# A nanobody against a bacterial short-chain dehydrogenase/reductase

The starting design was a 119-residue nanobody that sat across loops and neighbouring helices of a bacterial short-chain dehydrogenase/reductase (SDR). All structures and binding outcomes here were computed, not measured.

Target: MPNLLITGTNRGIGLEFSKQYAETGWRVFACCRHPGKADALKQLAAQHPGSLSLHTLDVADFDQIEGLAAELTGEKIDLLVNNAGIYADTFRGGFGATDYQAWLRAFCVNTTAPLKMAETFASQIAQSQQKKIVCISSKMGSIAENTSGGCYLYRSSKAALNMVVKSLSIDLAPRGILAAALHPGWVQTDMGGPNALITTQQSVAGMRQVIEQLTPQQSGGFYAYDSKEIPW

Starting binder: QVQLQESGGGLVQSGGSLRLSCAASRNVYILLGVGWYRQAPGNQRELVASIVDYDITDYVDSVKGRFTISRDIAENTVYLQMNSLNPEDTAVYYCKGAAEVGNRIEHYWGKGTQVTVSS

Predicted starting complex, target first:
């Protein structure tokens, strides 16, 4: 039974990842900040009582990351999914109104916490069979594709996450560990603009296929849910 | 446009309470955050409260302690609980969603719901 460790599982992409992996026979260590308040995740765990467990984790609290590793001592981790993330840009304004404290929080959750997770669980991942680290990034973090500007907190933190993934892929290759950044897709516009409509279910199914087919040649790369490579 | 639907507006006496709701029309719309705005006649539309993720909230000074924004994970709905209402709170209230579309953040507005506070 392969083991998934995943963050940010109380809703959305993280909840769907937990569901689809549990349905395919994986053990799932599903982490979120407040498991007691995560009704959908609790219902999912009740449907998979031998294979899906809930864990308290605020990825911005590095002591909690270390505590989780102690709780999971002896477990091999086939797949680490760093899915927890925040959009901390405010509704109040943009250029000239930047909240620099929120920027520190955005980097902590979106960028440095994924590195801390990788460092903390590296040995348990290296002892597994699949040995994969995946970070849920964003097309907004692509420097080459940025044409609209703004969103300094989100764009910069996701771009930095992509660099973390690249370095992880190089540094952990001797241990057989593969790393990739994935873009989960986006909401279809009413006019069917340049982005295709996808459901959460389709996004996760696509990303799972990219993860399952990830090769050493692809490690360190940045891919969409539909396998297309995204420029840095 | 993405369909956002407000509900819960109406007429209330000064000192009363109302709870506004904002829901996206479909589960496939992943909202990164929601802001509540209001527009009194002759004024510009102005931010009242916002929530990013599930618990990163922001309020303008005039509503702090009286209004609470929250998000229901199970129903994918954002609420604005408005307590201790006074006539100055009378306005059309709009929700504005922020969603990641392609390489940018797109914003979507609801149609608005009237809140009238009588003296």
């Amino acid at each position: 039974m392969p083991n998934l460790l995943i963050t940010g599982t109380n809703r959305g992409i993280g909840l769907e990842f937990s569901k689809q992996y549990a349905e395919t026979g994986w053990r799932v260590f599903a982490c979120c900040r407040h498991p007691g308040k995560a009704d959908a995740l609790k219902q999912l765990a009740a449907q998979h009582p031998g294979s899906l467990s809930l864990h308290t984790l605020d990825v911005a609290d590095f002591d909690q990351i270390e505590g989780l590793a102690a709780e999971l001592t002896g477990e091999k981790i086939d797949l680490l999914v760093n899915n927890a993330g925040i959009y901390a840009d405010t509704f109040r304004g943009g250029f000239g109104a930047t909240d620099y404290q929120a920027w520190l929080r955005a980097f902590c959750v979106n960028t440095t916490a994924p590195l801390k997770m990788a460092e903390t669980f590296a040995s348990q991942i290296a002892q597994s069979q699949q040995k994969k680290i995946v970070c849920i990034s964003s097309k907004m973090g692509s420097i080459a594709e940025n044409t609209s500007g703004g969103c300094y907190l989100y764009r910069s933190s996701k771009a930095a996450l992509n660099m973390v993934v690249k370095s992880l892929s190089i540094d952990l290759a001797p241990r057989g560990i593969l790393a990739a950044a994935l873009h989960p897709g986006w909401v279809q516009t009413d006019m069917g603009g340049p982005n295709a409509l996808i459901t959460t279910q389709q996004s996760v199914a696509g990303m799972r296929q990219v993860i399952e087919q990830l090769t050493p040649q692809q490690s360190g790369g940045f891919y969409a849910y539909d396998s297309k490579e995204i420029p840095w | 446009q993405v369909q956002l639907q407000e509900s819960g507006g109406g007429l209330v006496q000064s000192g009363g309470s109302l709870r506004l709701s904002c829901a996206a029309s479909r589960n496939v719309y992943i909202l990164l955050g929601v802001g509540w705005y209001r527009q009194a006649p002759g004024n510009q539309r102005e931010l009242v409260a916002s929530i990013v993720d599930y618990d990163i909230t922001d309020y303008v000074d005039s509503v702090k302690g009286r209004f609470t924004i929250s998000r229901d994970i199970a129903e994918n709905t954002v609420y604005l609980q408005m307590n201790s209402l006074n006539p100055e709170d009378t306005a059309v209230y709009y929700c504005k969603g922020a969603a990641e579309v392609g390489n940018r953040i797109e914003h979507y507005w609801g149609k608005g719901t009237q809140v009238t506070v009588s003296s």

Numbering is sequential along each chain, not an antibody scheme, and residues are the binder's unless marked as the target's. In CDR2, Asp53, Asp55 and Asp58 formed salt bridges with target Arg11, Arg33 and Arg92, respectively. Several side chains surrounded target Tyr87 and Phe91, while Glu100 in CDR3 hydrogen-bonded to target Ser138 and Tyr154.

## Around target Tyr87 and Phe91

Val28Leu + Gly35Tyr + Arg104Met replaced a valine resting on target Leu197 and two lightly engaged residues. The variant looked like a worse binder than its parent, the starting design. Tyr35 reached target Phe91, but Leu28 had no stable partner and Asp58 lost its salt bridge, losses that may have outweighed the gain.

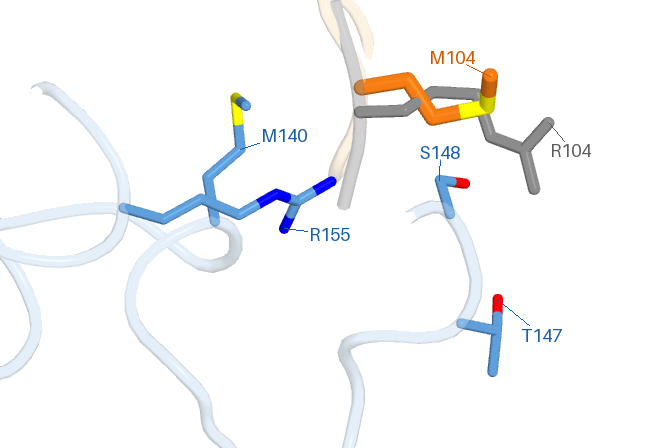
Arg104Met near target Met140, Ser148 and Arg155, with the old side chain gray, the new one orange and target residues blue. In every panel, a dashed line is a polar contact in that particular model; some don't hold up in repeat predictions, and the text doesn't count them.

Tyr29Pro + Ile30Asp + Val52Leu changed two peripheral CDR1 residues and a valine against target Tyr87. Introducing them improved predicted binding, and this variant became the parent. Pro29 met target Leu197, and Leu52 spanned target Tyr87, Ala88, Thr90 and Phe91, though the Asp55 salt bridge was lost. The longer leucine plausibly fitted this loop better, but its contribution was not isolated.

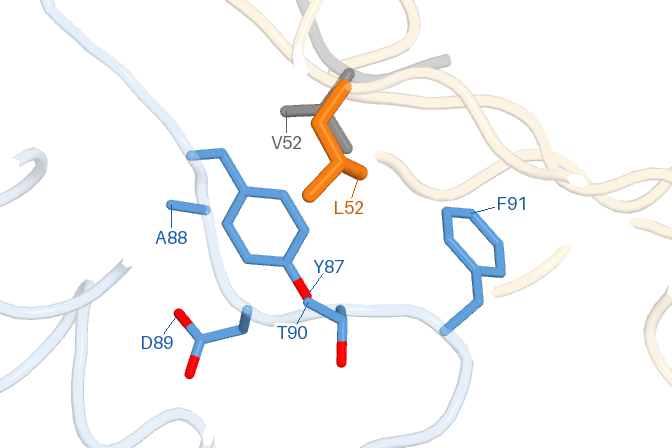
Val52Leu beside target residues Tyr87 to Phe91.

Tyr54Val + Tyr59Phe + Ile105Arg altered Tyr54, which lay against target Arg33, Ile86 and Val109; Tyr59, whose backbone bonded to target Arg92; and Ile105, which touched target Tyr87, Met140 and Cys151. Predicted affinity stayed about level, so the parent was kept. Phe59 preserved the backbone bond. Arg105 hydrogen-bonded to target Tyr87 and the target Asp89 backbone, perhaps offsetting the packing lost at position 54.

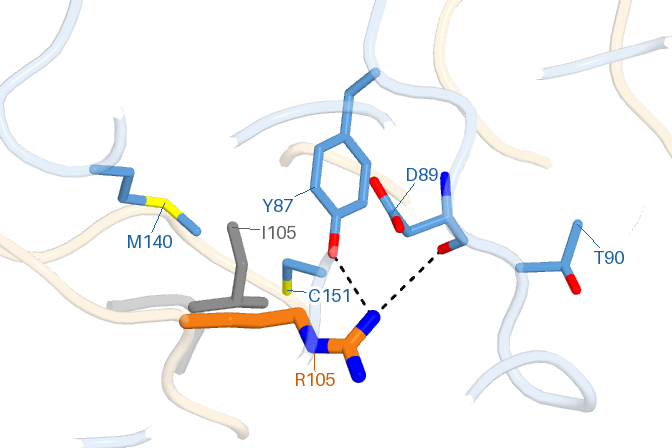
Ile105Arg among target Tyr87, Asp89, Met140 and Cys151.

## The polar contacts of CDR2 and CDR3

Glu100Arg + Asn103Ile + Tyr108Phe replaced the glutamate bonded to target Ser138 and Tyr154, an asparagine bonded to target Glu145 and Arg155, and an unengaged tyrosine. With these in place, predicted binding fell sharply. The pose shifted, leaving Arg100 on target Tyr87 and Ile103 on target Trp186. The original hydrogen bonds had probably helped position CDR3.

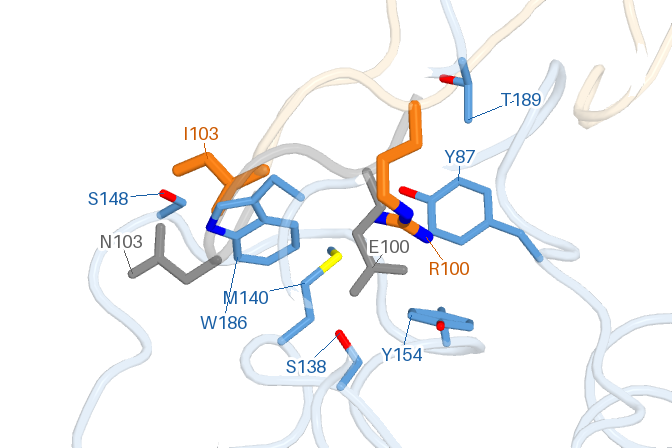
Glu100Arg + Asn103Ile with target Tyr87, Ser138, Tyr154 and Trp186.

Asp30Leu + Asp53Leu + Ile56Phe changed two marginal residues along with Asp53, which paired with target Arg11 and bonded to the target Tyr87 backbone. The model said the interface weakened greatly. Leu30 gained a backbone bond and Phe56 lay on target Arg33 and Ile86, but Leu53 only grazed the surface. Leucine's side chain cannot hydrogen-bond, which likely mattered at this polar spot.

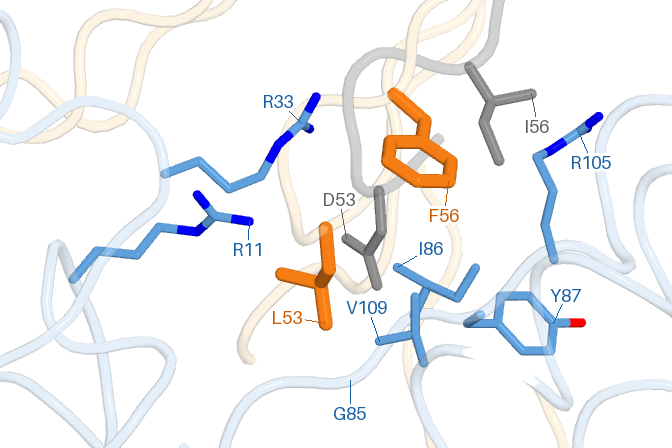
Asp53Leu + Ile56Phe near target Arg11, Arg33, Ile86 and Tyr87.

Leu52Tyr + Asp58Ser + Tyr108Arg swapped the leucine along the target's Tyr87 loop, the acid paired with target Arg92, and the free tyrosine. The predicted binding outlook was strongly negative. Tyr52 still covered the loop and Arg108 brushed target Gln188, but Ser58 disengaged and Tyr59 lost its backbone bond. Releasing target Arg92 was a plausible cause.

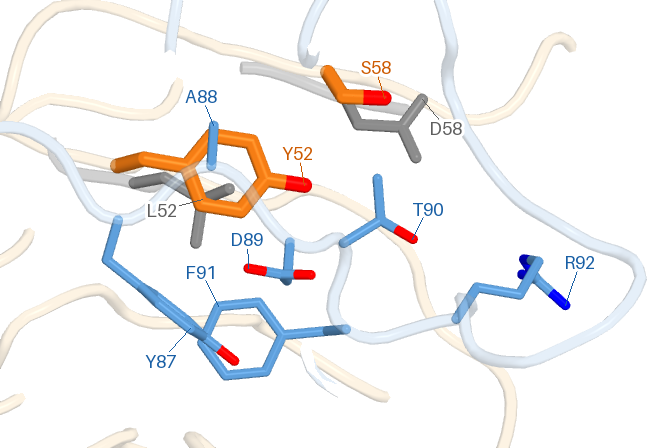
Leu52Tyr + Asp58Ser along target residues Tyr87 to Arg92.

Leu32Ile + Asp58Gln + Gly102Met replaced a leucine on target Tyr87, the same acid, and a glycine close to target Met140 and Trp186. The variant looked like a much worse binder than the parent. Gln58 hydrogen-bonded to target Asp99 instead, Met102 found no lasting partner, and positions 32 and 52 came off target Tyr87. A neutral amide apparently could not stand in for the charge, although any of the edits could have contributed.

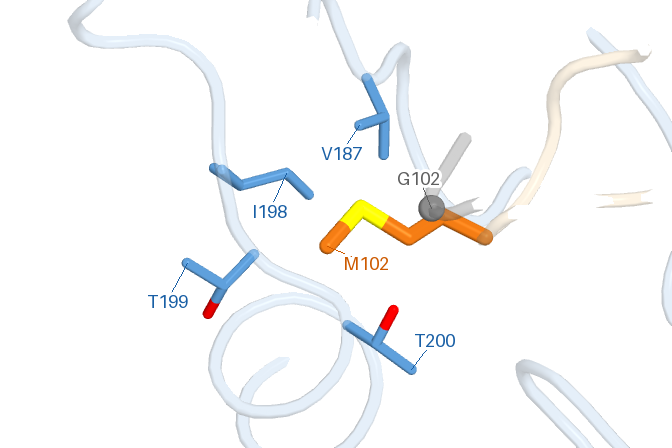
Gly102Met with target Val187, Ile198, Thr199 and Thr200, the old binder overlaid on the new pose.

Tyr54Phe + Asp55Glu + Glu100Ala changed the tyrosine on target Arg33, Ile86 and Val109, an idle aspartate, and the glutamate at target Ser138 and Tyr154. Predicted affinity sank below the parent's. Glu55 gained a salt bridge to target Arg33 and Phe54 moved to target Arg11, but Asp53 lost its polar contacts. Ala100 could not make the glutamate's hydrogen bonds, probably adding to the cost.

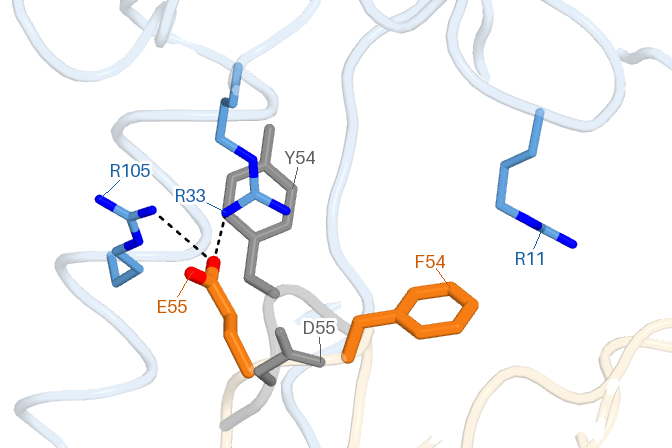
Tyr54Phe + Asp55Glu with target Arg11, Arg33 and Arg105, the old binder overlaid on the new pose.

## The surfaces facing target Phe91 and Trp186

Gly35Asn + Tyr59Trp + Lys96Trp enlarged a glycine near target Phe91, the tyrosine bonded to target Arg92, and a lysine resting on target Phe91. With these in place, modelled binding fell steeply. Trp96 contacted target Thr90 and Phe91, but Asn35 made little contact, Trp59 disengaged, and Leu47 and Ser50 left target Phe91. The added bulk may have displaced existing packing.

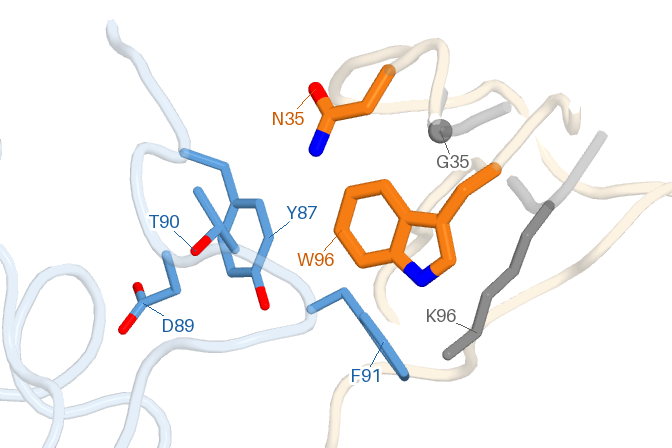
Lys96Trp + Gly35Asn beside target Tyr87, Thr90 and Phe91.

Asp58Gln + Lys96Trp + Gly102Phe altered the partners of target Arg92 and Phe91, plus the glycine near target Trp186. According to the model, the interface weakened. Phe102 settled against target Trp186 and Ala196, but the pose shifted, the salt bridge disappeared, and Leu47, Ser50 and Leu52 all lost target Phe91. The new aromatic contact seemingly did not compensate.

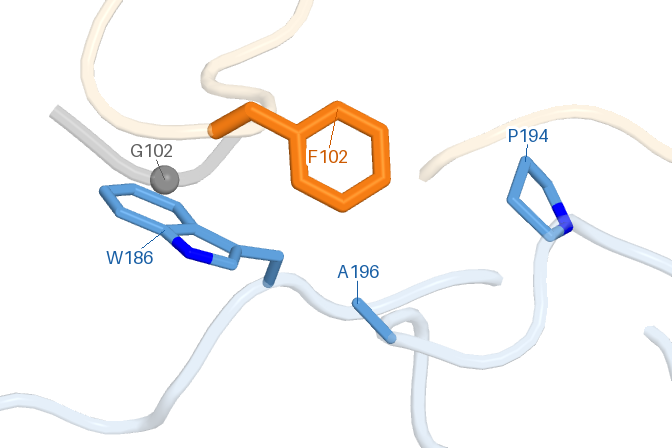
Gly102Phe with target Trp186, Pro194 and Ala196.

## CDR3 at target Ser138 and Tyr154

Val34Ile + Glu100Tyr + Arg104His replaced a valine grazing target Phe91, the hydrogen-bonding glutamate, and an arginine on target Ser148. The computed outlook for binding was very negative. In a shifted pose, Ile34 stayed marginal, Tyr100 lay on target Tyr87, and His104 had no stable partner. Tyrosine, like arginine, appeared unable to reproduce the glutamate's bonds.

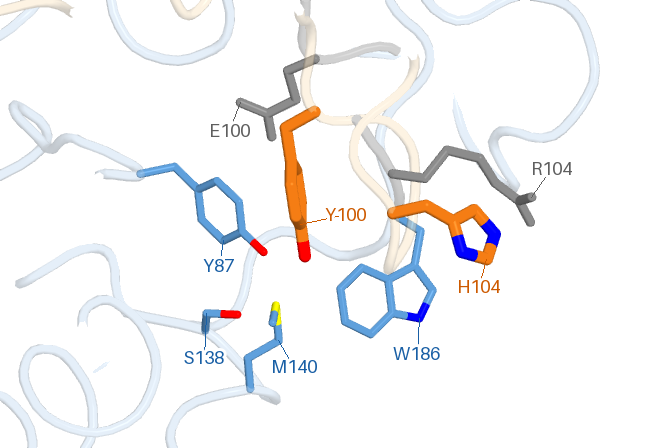
Glu100Tyr + Arg104His with target Tyr87, Ser138, Met140 and Trp186, the old binder overlaid on the new pose.

Pro29Val + Glu100Thr + His107Leu changed the proline on target Leu197, the same glutamate, and a histidine skimming target Phe91. This variant looked like a far worse binder than the parent. It could not be placed reliably, so contacts offered no explanation, though the decline fitted the other Glu100 replacements.

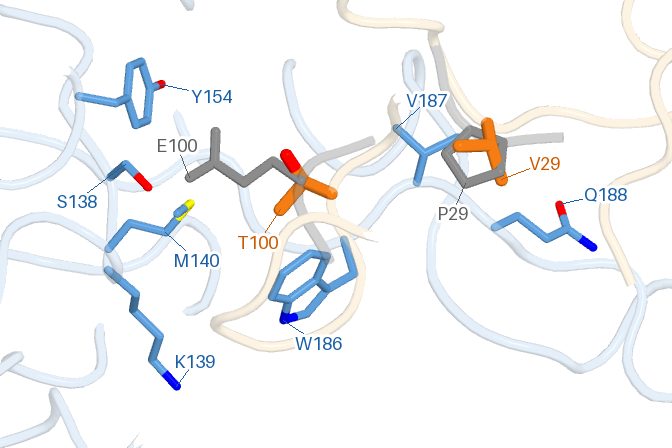
Glu100Thr + Pro29Val with target Ser138, Tyr154, Trp186 and Gln188.

## CDR2 along the target backbone from Gly85 to Phe91

Ser50Glu + Asp53Asn + Val101Lys replaced a serine on target Phe91, the acid paired with target Arg11, and a valine just reaching target Trp186. Introducing them improved predicted binding, and this variant became the parent. Asn53 gave up the salt bridge but hydrogen-bonded to the backbone of target Gly85 and Tyr87. Glu50 bonded to the target Phe91 backbone, and Lys101 lay against target Trp186. An amide both donates and accepts hydrogen bonds, which may suit exposed backbone, but no edit could be credited alone.

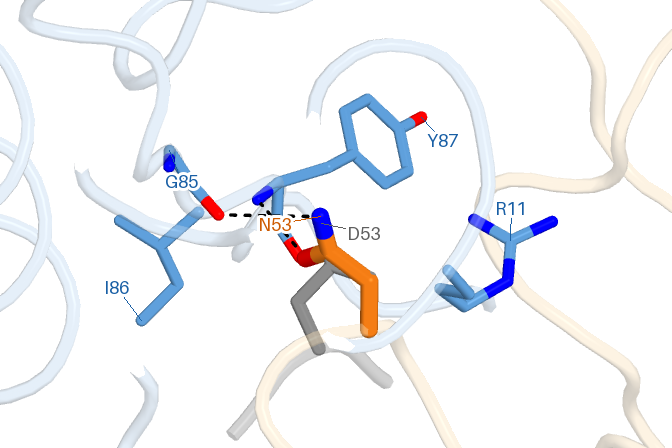
Asp53Asn with target Arg11, Gly85, Ile86 and Tyr87.

Asn53Asp + Gly97Arg + Gly102Lys reverted that backbone-bonding asparagine and replaced glycines near target Phe91 and Trp186. Predicted affinity sank far below the parent's. Asp53 regained target Arg11 without the backbone bonds, while Arg97 and Lys102 hardly engaged. Since earlier parents tolerated Asp53, the glycine replacements probably shared the blame.

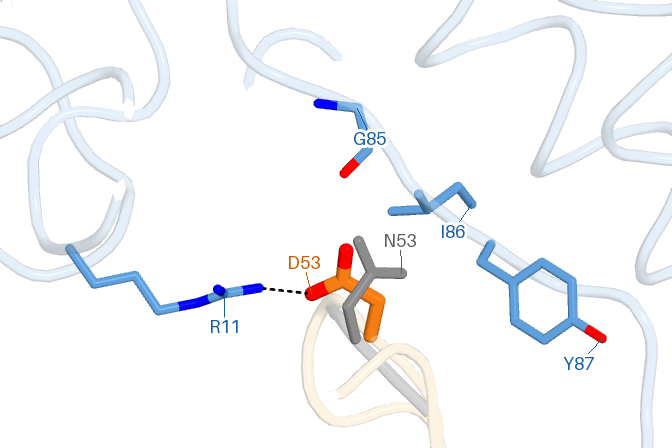
Asn53Asp with target Arg11, Gly85, Ile86 and Tyr87.

Val34Met + Asn53Ile + Asn103Lys changed the valine near target Phe91, the same asparagine, and another bonded to target Glu145, Thr147 and Arg155. With these in place, predicted binding fell heavily. No dependable pose emerged, so blaming the lost amide hydrogen bonds remained conjecture.

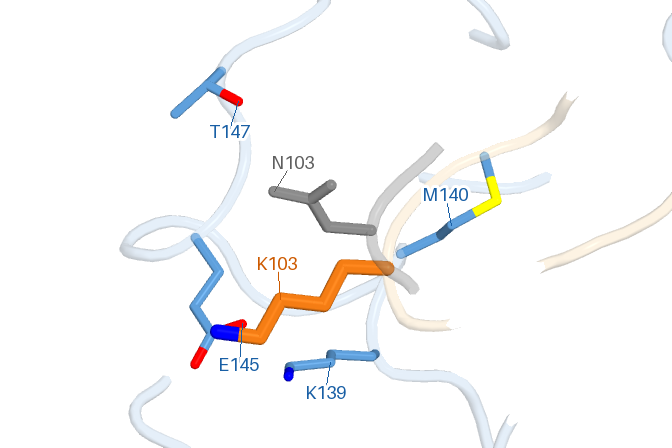
Asn103Lys with target Lys139, Met140, Glu145 and Thr147, the variant overlaid on the parent's pose.

## The whole interface

The best design carried Tyr29Pro + Ile30Asp + Val52Leu and Ser50Glu + Asp53Asn + Val101Lys. It was predicted to bind far better than the start, with a confidently modelled interface.

Final binder: QVQLQESGGGLVQSGGSLRLSCAASRNVPDLLGVGWYRQAPGNQRELVAEILNYDITDYVDSVKGRFTISRDIAENTVYLQMNSLNPEDTAVYYCKGAAEKGNRIEHYWGKGTQVTVSS

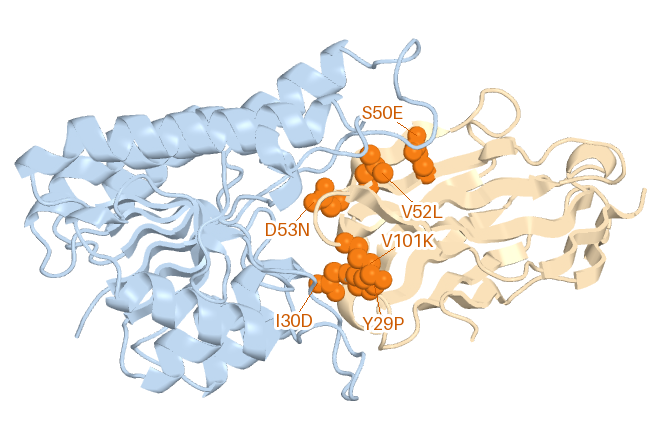
The final complex, with the target pale blue, the binder pale orange and side chains that differ from the start as orange spheres.

Because edits came in groups, the preferences at each position are inferences. The predictions favor Glu100 for hydrogen bonds to target Ser138 and Tyr154, Asp58 opposite target Arg92, and small polar side chains at 53 and 103, both asparagine in the best design, to meet target backbone. They also favor aliphatic packing around target Tyr87 and Phe91 from Leu32, Leu47 and Leu52, with Pro29, Glu50 and Lys101 extending the contact.

The predictions argue against neutralizing Asp58, replacing Glu100, putting hydrophobic residues at 53, or adding bulk at Gly35, Lys96, Gly97 or Gly102. They favor added packing that leaves the polar anchors and the enclosure of target Phe91 intact.